Student: The target is the exodeoxyribonuclease 7 small subunit from Ruegeria pomeroyi.

Target sequence: MSFEQAMKELETVVGQLERGDVALDQSIALYERGAALKKRCEDELKRAEEKVAAITLDSNGQPTGTKPVEGL

Starting minibinder: SSKLVDEFVEKGKKIIKKIKQPETSLKEIEKLEKEFDRVVEDAERDIINNYEDEEKRELDLNEVRDLAYDFRMVIELIKKIKRFDLLAQ

Tutor: Every structure and outcome here is a computed prediction, not a measurement.

Student: What does asparagine in place of the binder's Asp66 do?

Tutor: The variant scores about level with the start, which remains our baseline. Neither side chain at this helix 3 position keeps in contact with the target, so the charge probably matters little.

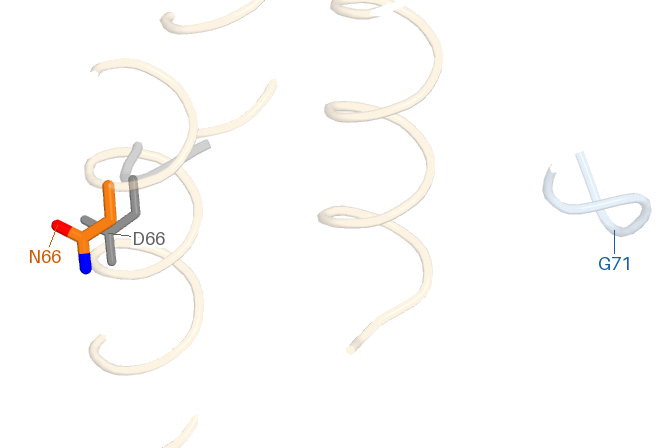
Asparagine (orange) in place of Asp66 (gray), with the target's Gly71 in blue. In every panel, a dashed line is a polar contact in that particular model; a bond that most other predictions lack is treated as absent in the text.

Student: How about arginine in place of Met73, together with isoleucine in place of Lys80?

Tutor: The pair is computed to be favorable and enters the baseline. Both sit on helix 3. Arg73 keeps methionine's contact with the target's Phe3 and adds a salt bridge to Glu4. Lys80 lay against the target's Met7 and paired with Glu11, whereas Ile80 meets Leu10, Glu11 and Val14. The binder's Arg83 also loses its bridge to Glu11. The new charge pair or the nonpolar packing could be responsible, but the two swaps can't be separated.

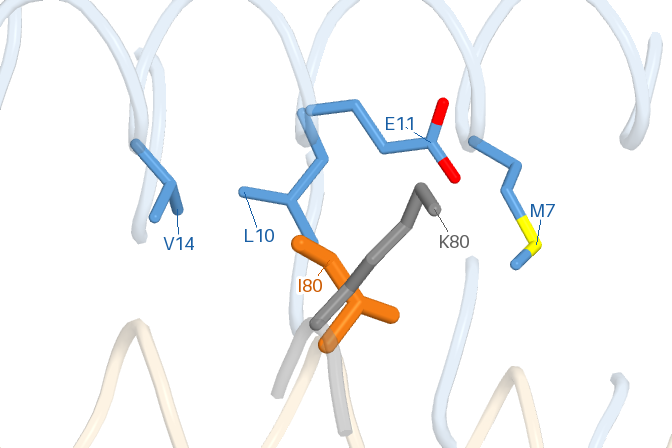
Isoleucine in place of Lys80, with target residues Met7, Leu10, Glu11 and Val14.

Student: And alanine in place of Asp70?

Tutor: The modelled interaction gets weaker, so Asp70 stays. From helix 3 it forms a salt bridge with the target's Lys51, while alanine finds no lasting partner. Contacts shift elsewhere too, but the missing charge pair is a likely cause.

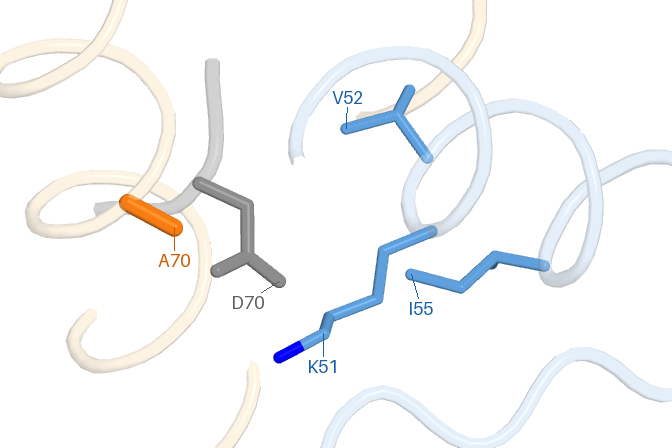
Alanine in place of Asp70, with the target's Lys51, Val52 and Ile55.

Student: What about tyrosine in place of Val9?

Tutor: That is computed to be neutral, and valine is kept. This helix 1 valine only grazes the target's Thr56, while tyrosine rests on both Val52 and Thr56. More contact doesn't automatically improve a design.

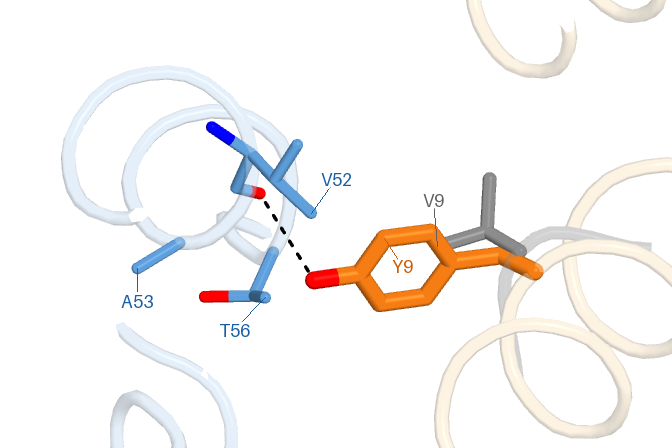
Tyrosine in place of Val9, with the target's Val52, Ala53 and Thr56.

Student: Leucine in place of Arg83?

Tutor: It scores about the same, leaving the baseline unchanged. Leucine preserves helix 3's contact with the target's Val14 but gives up a salt bridge to Glu18, and the binder's Leu87 leaves the target's Leu17. That bridge appears dispensable, at least with leucine here.

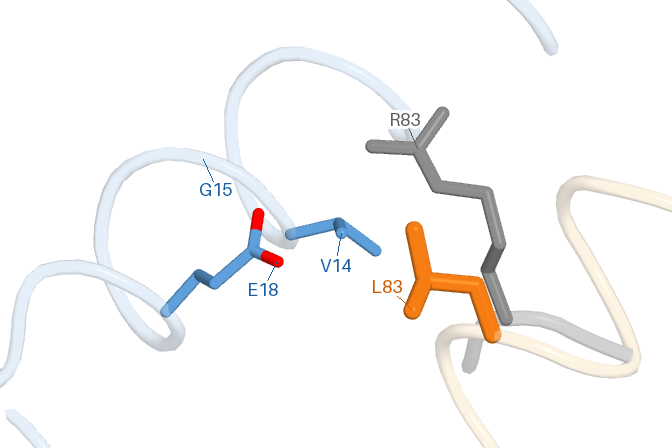
Leucine in place of Arg83, with the target's Val14, Gly15 and Glu18.

Student: What happens with phenylalanine in place of Ile80?

Tutor: It is predicted to destabilize the complex greatly, so Ile80 remains. The ring still meets the target's Leu10 and Glu11, and trades Val14 for Met7. That trade hardly explains so large a drop. Perhaps a broad, rigid ring fits poorly where a compact branched chain sits comfortably.

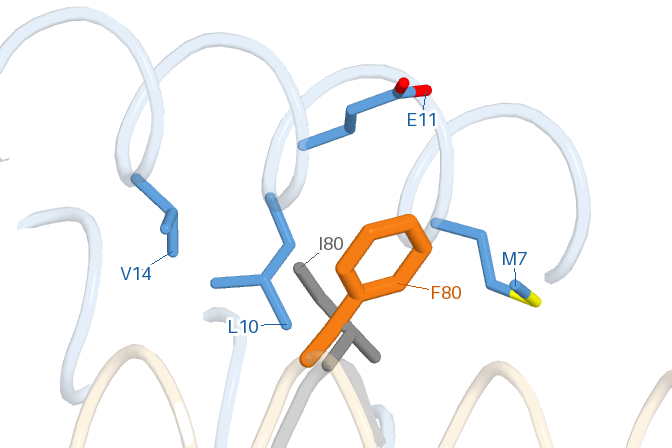
Phenylalanine in place of Ile80, with target residues Met7, Leu10, Glu11 and Val14.

Student: And tyrosine in place of Lys13?

Tutor: This variant scores below the baseline and is set aside. Lys13, on helix 1, lies against the target's Thr56 and hydrogen-bonds to it. Tyrosine settles on Val52 and Ala53 instead, which may not repay the lost bond or the cost of fitting a ring.

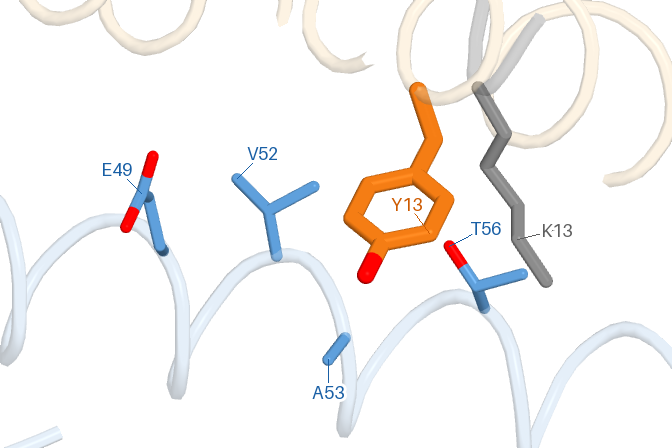
Tyrosine in place of Lys13, with the target's Glu49, Val52, Ala53 and Thr56.

Student: How does methionine in place of Ile81 fare?

Tutor: The modelled interaction is essentially unchanged, and isoleucine stays. Both reach from helix 3 to the target's Lys38, Cys41 and Glu42, suggesting that this spot accepts either nonpolar shape.

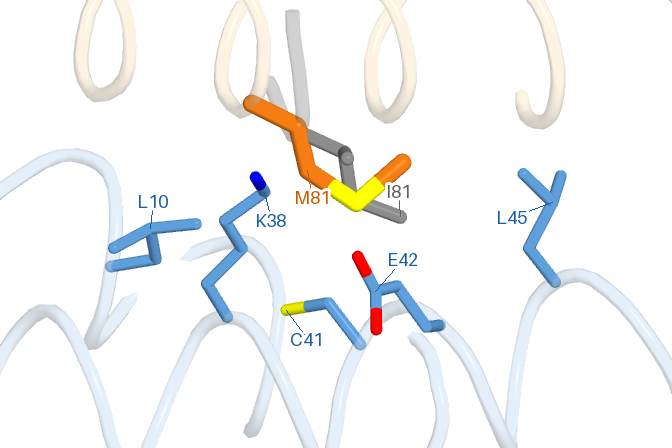
Methionine in place of Ile81, with target residues including Lys38, Cys41 and Glu42.

Student: Leucine in place of Phe84?

Tutor: That swap is computed to be unfavorable and isn't kept. Phe84, late in helix 3, spans the target's Val14, Tyr31, Gly34, Ala35 and Lys38. Leucine misses Ala35, and the binder's Leu77, Ile80 and Ile81 also lose some packing. Small residues such as glycine and alanine leave room on a helix surface, which the ring probably fills better.

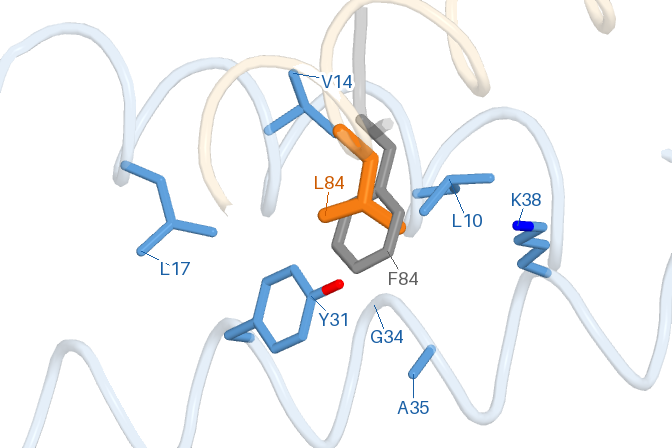
Leucine in place of Phe84, with target residues including Val14, Tyr31, Gly34, Ala35 and Lys38.

Student: What about leucine in place of Lys13?

Tutor: The modelled interaction gets weaker, so the baseline keeps lysine. Leucine touches the target's Val52 and Thr56, but its side chain cannot hydrogen-bond. In this setting, the added packing seems not to make up for the bond to Thr56.

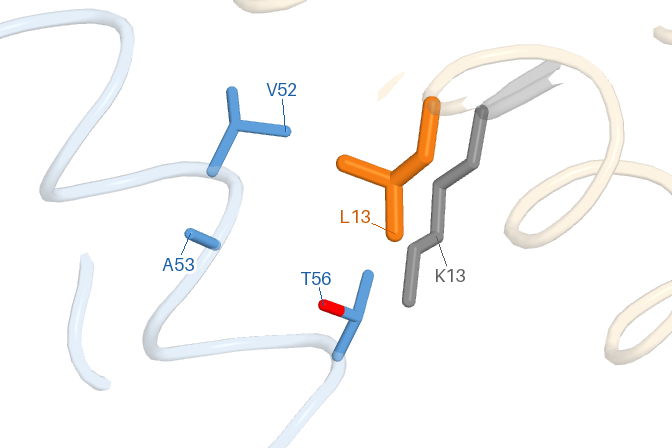
Leucine in place of Lys13, with the target's Val52, Ala53 and Thr56.

Student: And lysine in place of Asp6?

Tutor: It scores above the baseline and is carried forward. Asp6, on helix 1, rested against the target's Ser59, while lysine only brushes Asn60, so the contacts don't explain the gain. One possibility is that a positive charge is better suited to the region around the target's Asp58.

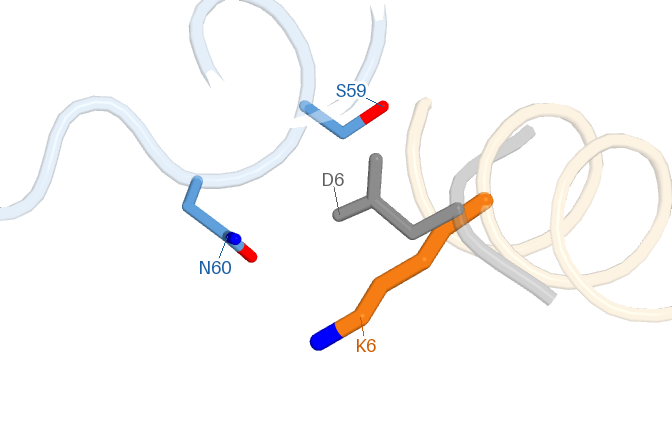
Lysine in place of Asp6, with the target's Ser59 and Asn60.

Student: What does isoleucine in place of Asp70 do?

Tutor: It is predicted to destabilize the complex, and aspartate is retained. Isoleucine finds Val69 and Leu72 at the target's tail but gives up the salt bridge to Lys51. Alanine loses the same bridge and also scores lower, which supports the idea that the charge matters here.

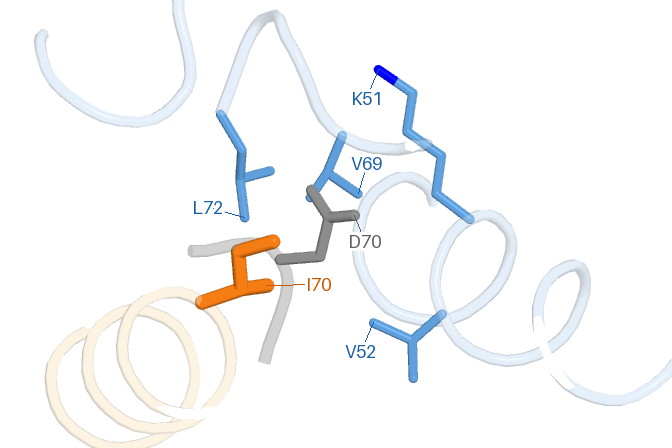
Isoleucine in place of Asp70, with the target's Lys51, Val52, Val69 and Leu72.

Student: Leucine in place of Lys20?

Tutor: The variant scores below the baseline, so Lys20 stays. This helix 1 lysine forms a salt bridge with the target's Glu49 and a hydrogen bond to the backbone of Gly71. Leucine still leans on Glu49 but can make neither polar interaction, which likely accounts for the loss.

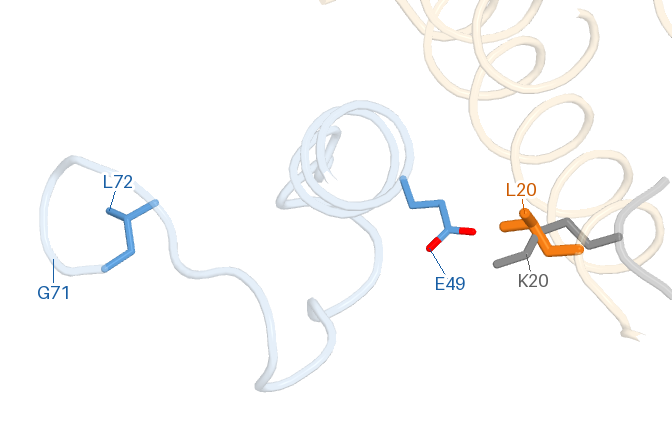
Leucine in place of Lys20, with the target's Glu49, Gly71 and Leu72.

Student: How about methionine in place of Val74?

Tutor: The modelled interaction gets stronger, and Met74 joins the baseline. Valine reaches from helix 3 to the target's Ala48 and Glu49, and the longer methionine extends to Leu45 as well. Helix 1 also gains contacts: Lys6 with the target's Ser59, Val9 with Val52, and a hydrogen bond from Glu10 to Thr56. A flexible nonpolar chain may fill the space while letting both helices settle.

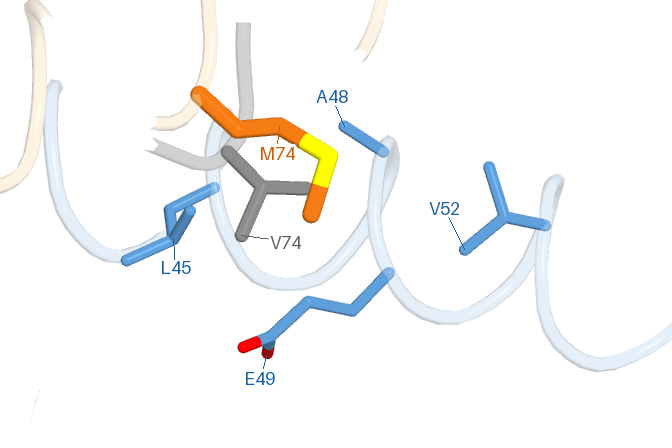
Methionine in place of Val74, with the target's Leu45, Ala48, Glu49 and Val52.

Student: What does leucine in place of Lys13 do on this baseline?

Tutor: Here it is predicted to stabilize the complex, and it is adopted. Leucine holds the contacts that lysine now has with the target's Val52 and Ala53, though the binder's positions 10 and 13 lose their hydrogen bonds to Thr56. The binder's Ile16 gains contact with the target's Glu49, and Leu67 with Val52. The same swap scored lower before Lys6 and Met74 were present, so they may seat helix 1 in a way that suits a nonpolar residue. A swap's value can depend on its surroundings.

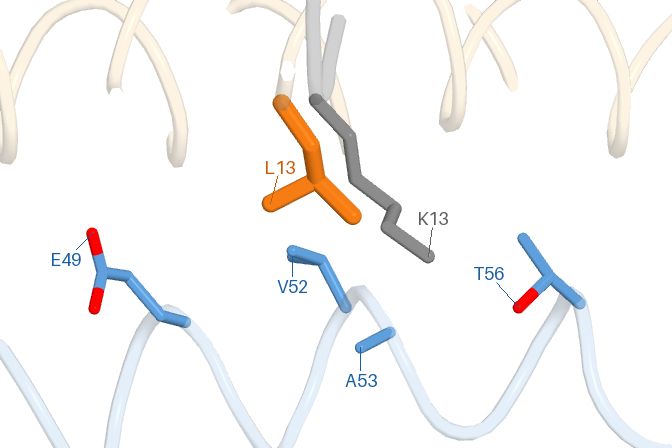
Leucine in place of Lys13, with the target's Glu49, Val52, Ala53 and Thr56.

Student: And glutamine in place of Glu63, along with isoleucine in place of Met74?

Tutor: Together they score far below the baseline, and neither is kept. Glu63, on helix 3, skims the target's Ile55, while glutamine has no lasting contact. Ile74 meets the target's Leu45, Ala48, Glu49 and Val52, just as methionine now does. However, the binder's Lys6 comes away from Ile55 and Thr56, and Val9 from Val52. Helix 1 may be seated less well, though this variant alone can't say which swap is responsible.

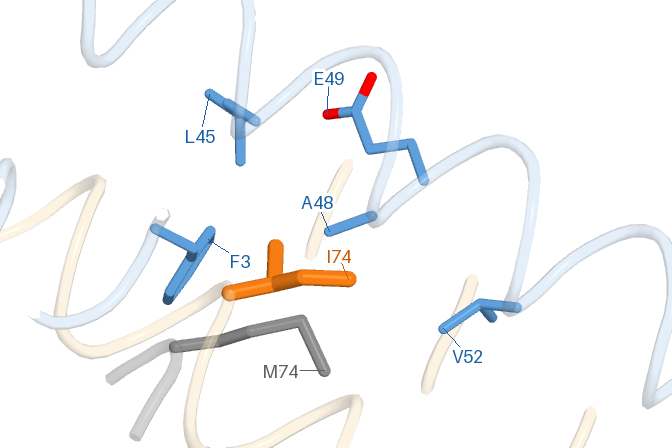
Isoleucine in place of Met74, with the target's Phe3, Leu45, Ala48, Glu49 and Val52.

Student: Valine in place of Ser1?

Tutor: No real change is predicted, so serine stays. In the loop at the binder's tip, valine rests on the target's Ile55, which serine only brushes. The binder's Lys6 loses its own contact with Ile55, so the effects may cancel.

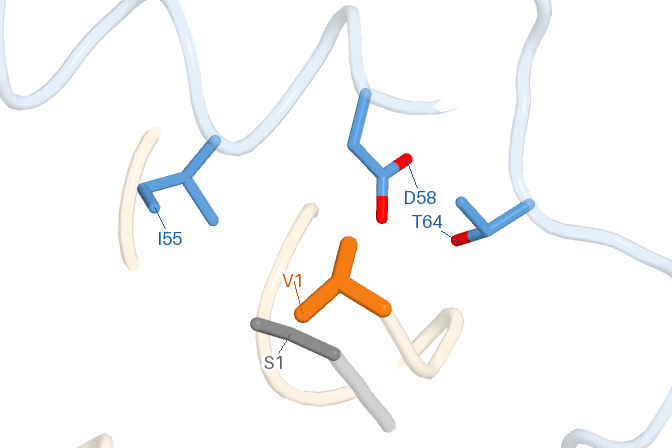
Valine in place of Ser1, with the target's Ile55, Asp58 and Thr64.

Student: What about phenylalanine in place of Leu13, with leucine in place of Phe84?

Tutor: The combination is computed to be strongly unfavorable, and the baseline stands. Phe13 keeps the target's Val52 and Ala53 and adds Glu49, but the binder's Lys6, Val9 and Glu10 all lose some packing. Leu84 misses the target's Leu10 and Ala35, which the ring reached. Leucine there was unfavorable alone on an earlier baseline. A ring at position 13 may add to the cost, but its share isn't isolated.

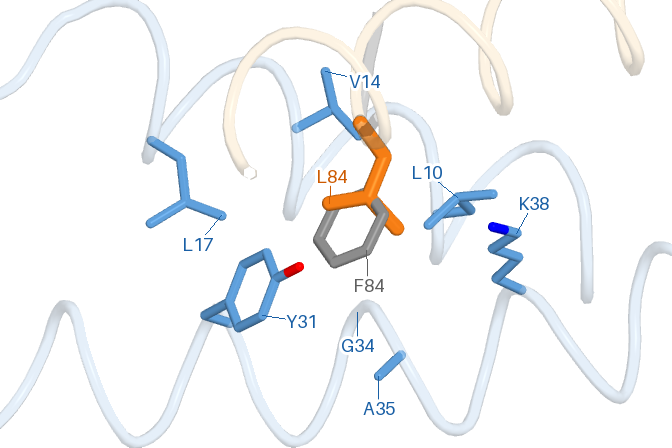
Leucine in place of Phe84, with target residues including Leu10, Val14, Tyr31 and Ala35.

Student: And isoleucine in place of Met74 by itself?

Tutor: The modelled interaction gets weaker, so methionine remains. Isoleucine touches the same target residues, yet helix 1 loses contacts: Lys6 with the target's Thr56, Val9 with Val52, and Lys20 with Leu45. Valine and isoleucine both branch close to the backbone and both score below methionine, suggesting that reach and flexibility matter here. The drop is larger when Gln63 is present, so that swap may carry a cost too.

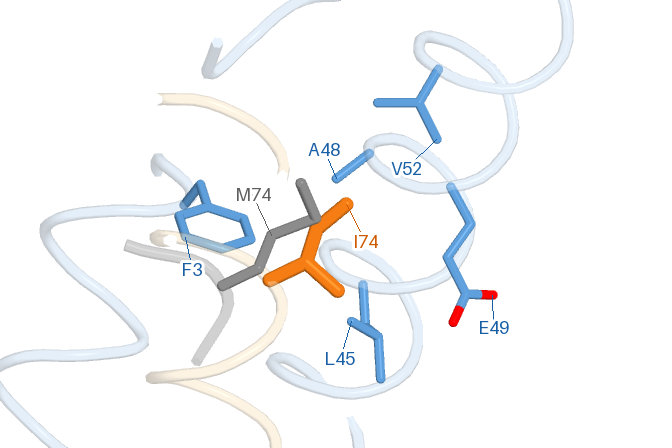
Isoleucine in place of Met74, with target residues Phe3, Leu45, Ala48, Glu49 and Val52.

Student: Which design comes out best overall?

Tutor: The one carrying Lys6, Leu13, Arg73, Met74 and Ile80. It scores far above the start, and its interface is predicted with confidence.

Its sequence is: SSKLVKEFVEKGLKIIKKIKQPETSLKEIEKLEKEFDRVVEDAERDIINNYEDEEKRELDLNEVRDLAYDFRRMIELIKIIKRFDLLAQ

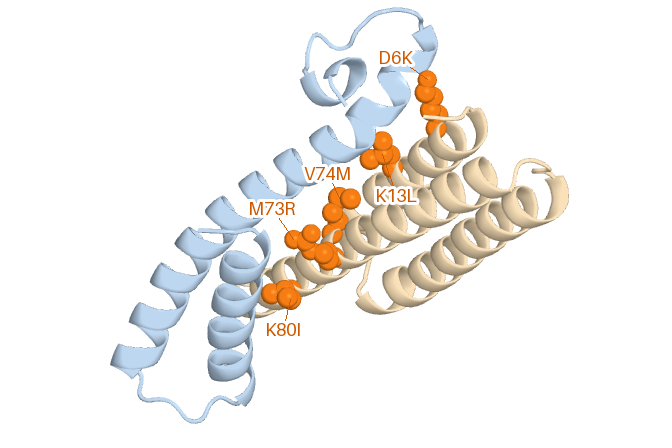
The whole final complex, with the target in pale blue, the binder in pale orange and the side chains that differ from the start as orange spheres.

Student: So what does this target want from a binder?

Tutor: The predictions favor a nonpolar face on helix 3 with well-matched shapes. That means a long, flexible methionine at 74 against the target's Leu45, Ala48 and Val52, a compact isoleucine at 80 against Met7 and Leu10, and an aromatic ring at 84 over Gly34 and Ala35. Position 81 accepts isoleucine or methionine. The binder's Leu67, Phe71, Leu77, Ile78 and Leu87 complete the face, though no variant tests them.

Around that face, they favor complementary charges, especially the binder's Asp70 near the target's Lys51 and its Lys20 beside the target's Glu49. Arg73 pairs with the target's Glu4, though its benefit is seen only together with Ile80, while Arg83's charge appears optional. On helix 1, they prefer lysine at 6 and, once Lys6 and Met74 are present, leucine at 13.

The predictions argue against aromatic rings at 13 or 80, valine or isoleucine at 74, shrinking Phe84 to leucine, and exchanging the charges at 20 or 70 for nonpolar side chains.